Designing a minibinder against a LuxR family regulator

The target was a LuxR family transcriptional regulator from Micromonosporaceae.

Target sequence: MTGAEPLAGPPAVRWIVASMGECAVALTGLERGGYHPARGFSAVGPVRPVVLRYGPVVDSRGADLVLRIAARGGSVLAVLDPAGTLGRSLAVALRRCGPVRLGVDRGGQPVPGAGQPAVEDSRVLDRLVPEQRALLNRLANGETIAAAAAAEFLSLRTANRRIAQVRHLLGVHTTRDAVRIYLRQRPPGDG

Starting binder: PSEDDIDYAALEDMSNEEFKAFVEELRNSPDISPDGFREILDMMFDDGPHNEELVDFLFEVFMSL

All structures and effects on binding were computed predictions, and none was measured.

Round 1 replaced E with D at binder position 60, in helix 4. The predicted effect on affinity was beneficial. Both acids formed a salt bridge with target R39, while binder D42 and M63 lost contacts with target G21 and M20, respectively, so the contacts did not explain the gain. This variant became the parent sequence.

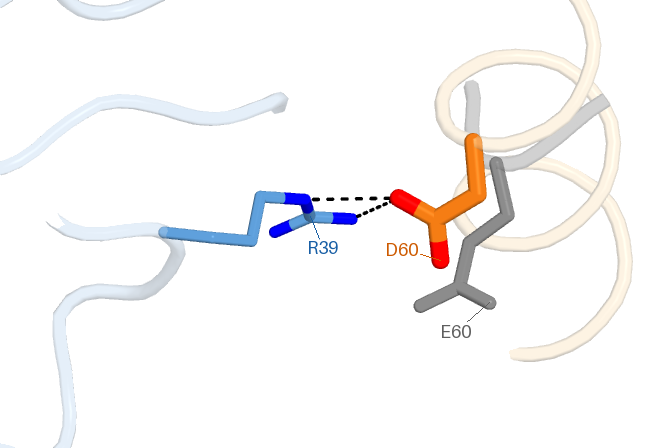
E to D at position 60 beside target R39, with the old side chain gray, the new one orange and target residues blue. Dashes in these pictures mark polar contacts in a single prediction; the text goes by what most predictions agree on, which may be fewer bonds.

In round 2, the variant with F to I at position 62 was a much weaker predicted binder than the parent sequence. The helix 4 phenylalanine had lain against target M20 and G21, but with isoleucine no reliable pose emerged. A broad ring probably covered this surface better than a branched chain could.

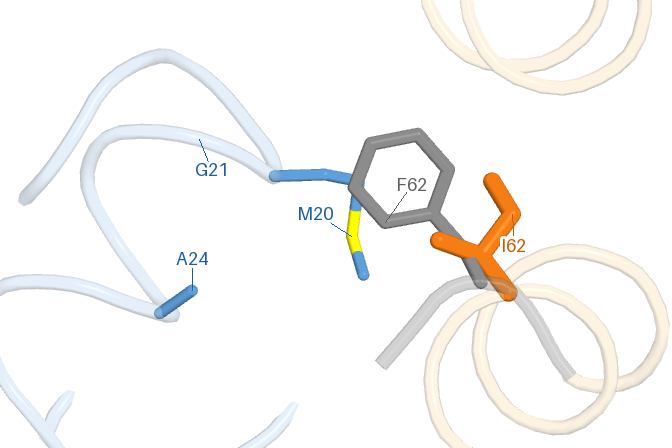
F to I at position 62, with target M20, G21 and A24.

Round 3 tried D to E at position 56, and the prediction was, in a word, neutral. The longer acid in helix 4 preserved the salt bridge to target R39, suggesting some latitude in length. The parent sequence stayed.

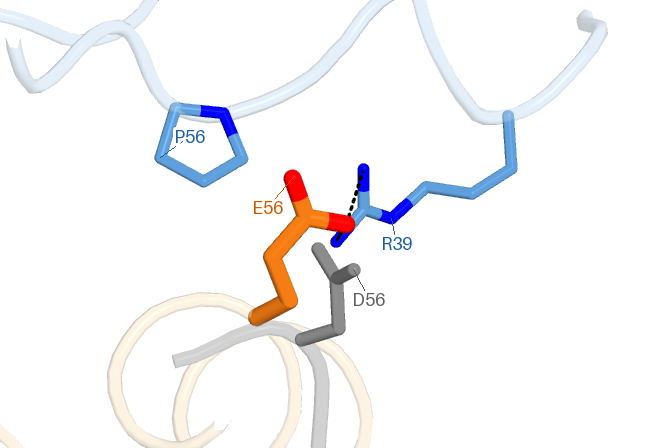
D to E at position 56, with target R39 and P56.

With E to D at position 39 and F to H at position 62, the round 4 binder was expected to grip far more loosely than the parent sequence. In helix 3, binder D39 retained the packing and salt bridge with target R157. The smaller, more polar H62 still touched target M20 but lost G21. That made histidine the likelier cause, although neither replacement was tested alone.

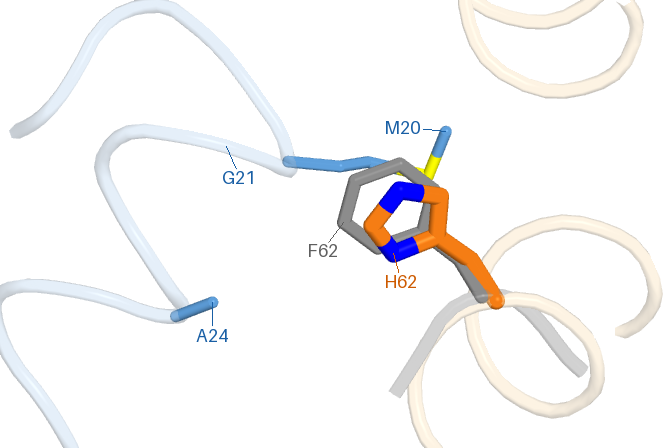
F to H at position 62, with target M20, G21 and A24.

Round 5 combined G to F at position 36 with D to V at position 56. The computed effect on affinity was detrimental. Binder F36 gave helix 3 a new contact with target R157, but V56 gave up the salt bridge and only grazed target R39 and P56. The lost charge may have been responsible, or the added bulk at position 36.

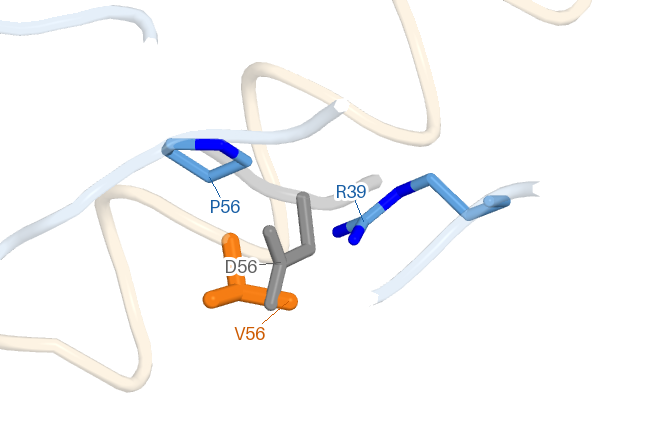
D to V at position 56, with target R39 and P56.

The round 6 variant, D to I at position 47 with D to E at position 56, matched the parent sequence in predicted binding. In helix 3, binder I47 traded a salt bridge to target R167 for packing against it and target N160. Binder E56 kept its bridge to target R39 and touched target P56. Since E56 alone had been neutral, the charge at position 47 appeared dispensable. Neither replacement was kept.

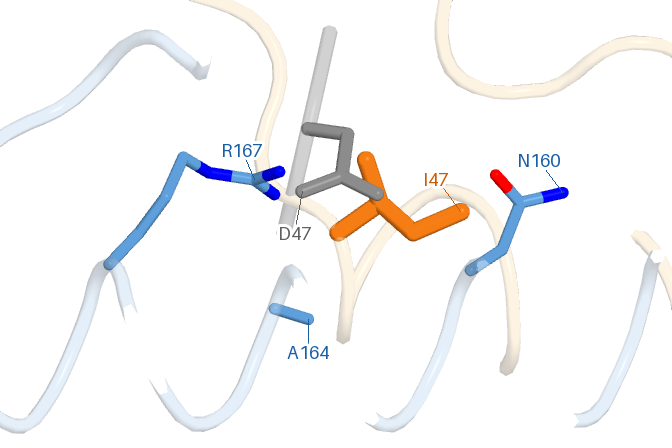
D to I at position 47, with target N160, A164 and R167.

Round 7 made F to W at position 59, and the prediction was much worse. This helix 4 ring had nestled among target M20, C23, R39, Y54, G55 and P56. Tryptophan yielded no dependable pose, perhaps because the site had little room for anything larger than phenylalanine.

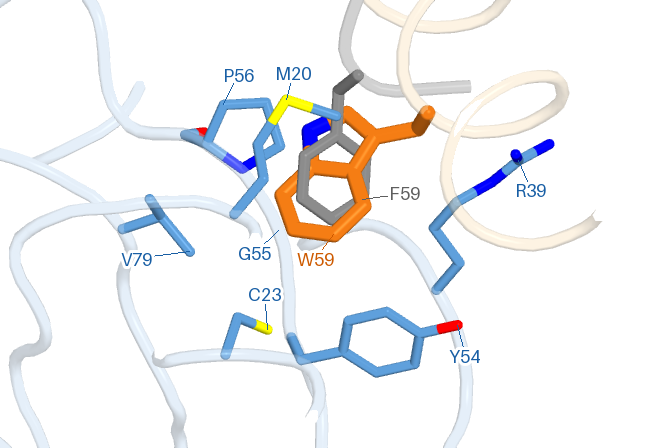
F to W at position 59, with target M20, C23, R39, Y54, G55, P56 and V79.

Once round 8 had introduced D to E at position 42 and P to R at position 49, the binder was predicted to hold on more tightly than the parent sequence. In helix 3, D42 had hardly reached target M20 and G21, whereas E42 hydrogen-bonded to their backbone and rested against M20. In a binder loop, R49 brushed target V58 and H173, where proline had made no lasting contact. Binder E12 also gained a salt bridge to target R176. The longer reach of glutamate plausibly helped, but the credit could not be divided. Both replacements entered the parent sequence.

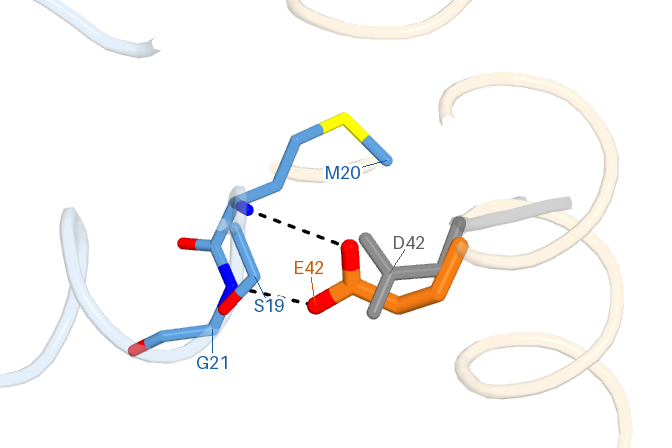
D to E at position 42, with target S19, M20 and G21.

Round 9 revisited D to E at position 56 on this new background. No effect on affinity was expected. Glutamate again held the bridge to target R39, and its added contact with target P56 brought no evident benefit, so aspartate remained.

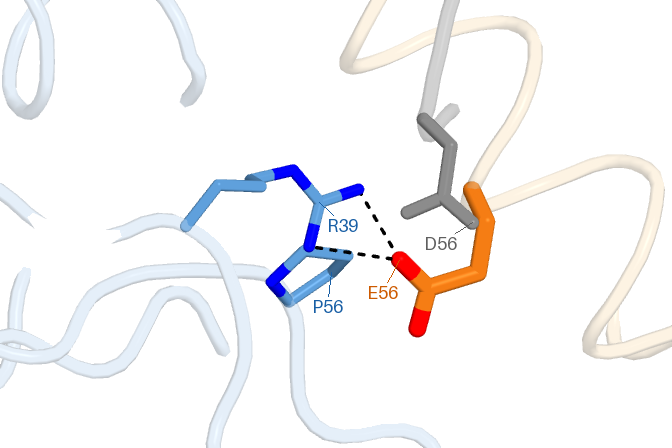
D to E at position 56, with target R39 and P56.

In round 10, the variant with M to W at position 43 was about level with the parent sequence in modelled binding. Methionine in helix 3 had touched target R161, and tryptophan spread onto target R157 and N160 as well. However, binder E39 lost its salt bridge to R161, possibly offsetting the extra packing. Methionine stayed.

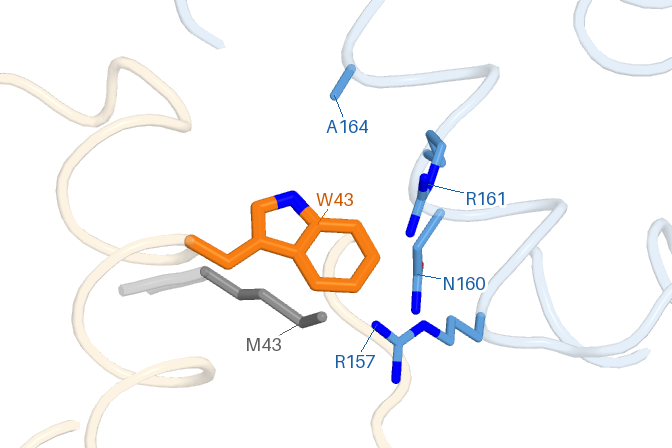
M to W at position 43, with target R157, N160, R161 and A164.

Round 11 paired D to E at position 46 with E to A at position 52, and the computed verdict was neutral. The helix 3 acid left target H168 for a salt bridge with R167, packing against T174 and T175, and hydrogen bonds to T175. In helix 4, A52 lost the bridge to target R61 and scarcely met target V58. The pose shifted, bringing binder E3 and Y8 onto target S155 and breaking the bridges from binder E12 and E39 to target R176 and R157. Gains and losses apparently balanced, and the pair was not adopted.

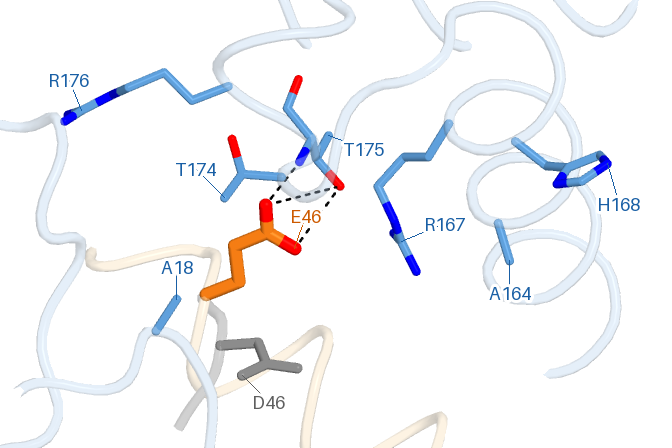
D to E at position 46, with target A18, A164, R167, H168, T174, T175 and R176.

With E to K at position 3 and F to Y at position 59, the round 12 binder had a far looser predicted grip than the parent sequence. No trustworthy pose was found. Lysine reversed the charge of a loop residue that had paired with target R157, while tyrosine added a hydroxyl at the seemingly snug site around target M20 and P56. Either could have done the damage.

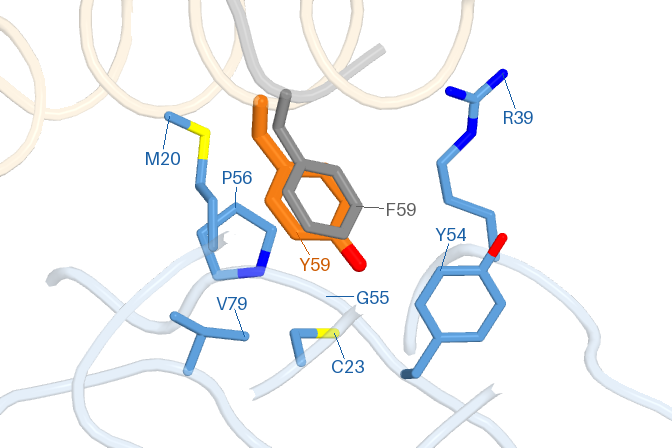
F to Y at position 59, with target M20, C23, R39, Y54, G55, P56 and V79.

Round 13 made H to K at position 50 and F to Y at position 62. The predicted effect on affinity was negligible. Binder loop residue 50 lost touch with target H173, and binder E12 lost its bridge to target R176, but Y62 covered target M20 and G21 as phenylalanine had. Considered alongside isoleucine and histidine, this suggested that position 62 needed a six-membered aromatic ring. The parent sequence was retained.

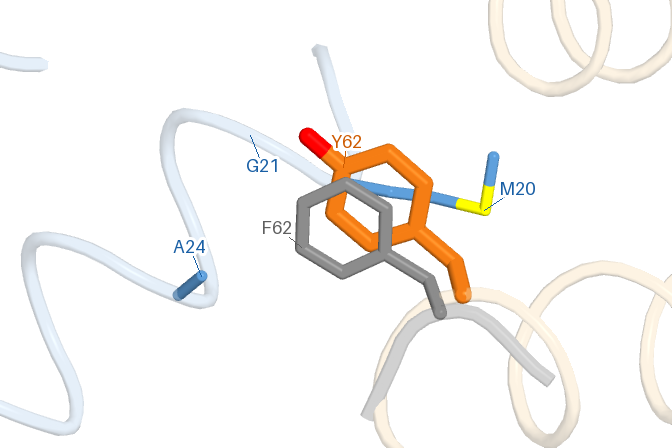
F to Y at position 62, with target M20, G21 and A24.

The round 14 variant, Y to I at position 8 with A to M at position 9, was predicted to bind much like the parent sequence. In helix 1, residue 8 moved from target N160 to I145 and T175. Residue 9, formerly just grazing I145, lay against target R176 and V179 and made a backbone hydrogen bond to R176. Binder E3 and E39 lost bridges to target R157 and R161, respectively, perhaps cancelling these gains. Neither replacement was carried forward.

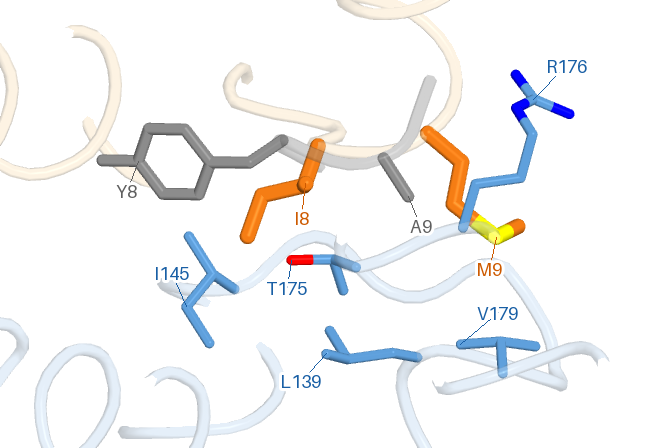
Y to I at position 8 and A to M at position 9, with the old binder laid onto the new pose beside target L139, I145, T175, R176 and V179.

Round 15 tried F to L at position 45, and the modelled result was far worse. The helix 3 ring had spanned target M20, P56 and V79, whereas leucine reached only M20, and binder M63 lost contact with target A24. The smaller side chain probably left this hydrophobic patch underfilled.

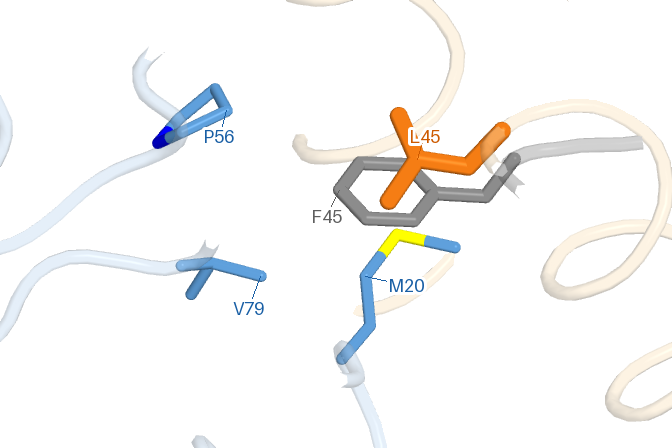
F to L at position 45, with target M20, P56 and V79.

The best design came from round 8 and carried E to D at position 60, D to E at position 42 and P to R at position 49. It had a confidently modelled interface and was predicted to bind far better than the starting binder.

Final binder: PSEDDIDYAALEDMSNEEFKAFVEELRNSPDISPDGFREILEMMFDDGRHNEELVDFLFDVFMSL

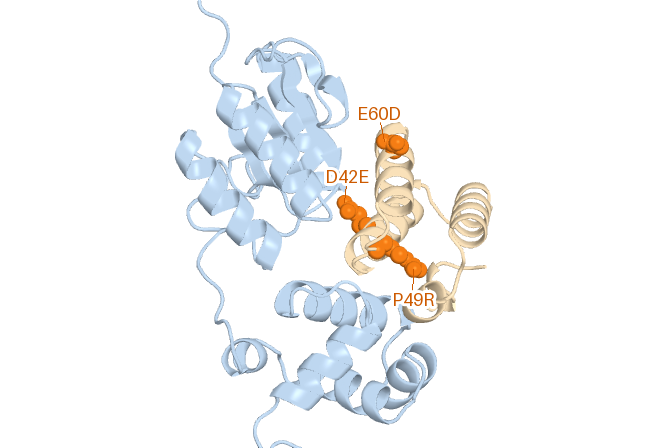
The final complex, with the target pale blue, the binder pale orange and the side chains that differ from the start as orange spheres.

Overall, the predictions favored an aromatic cluster around target M20, with phenylalanine at binder positions 45 and 59 and phenylalanine or tyrosine at 62. Around it they favored acids: aspartate at 60 and either acid at 56, facing target R39, and glutamate at 42, reaching the backbone of target M20 and G21, though this was tested only together with arginine at 49. Binder positions 8, 9, 43, 46, 47, 50 and 52 tolerated the changes tried without net gain. The predictions argued against leucine at 45, tryptophan at 59 and isoleucine at 62 and, less certainly because they came in pairs, against histidine at 62, valine at 56 with phenylalanine at 36, and tyrosine at 59 with lysine at 3.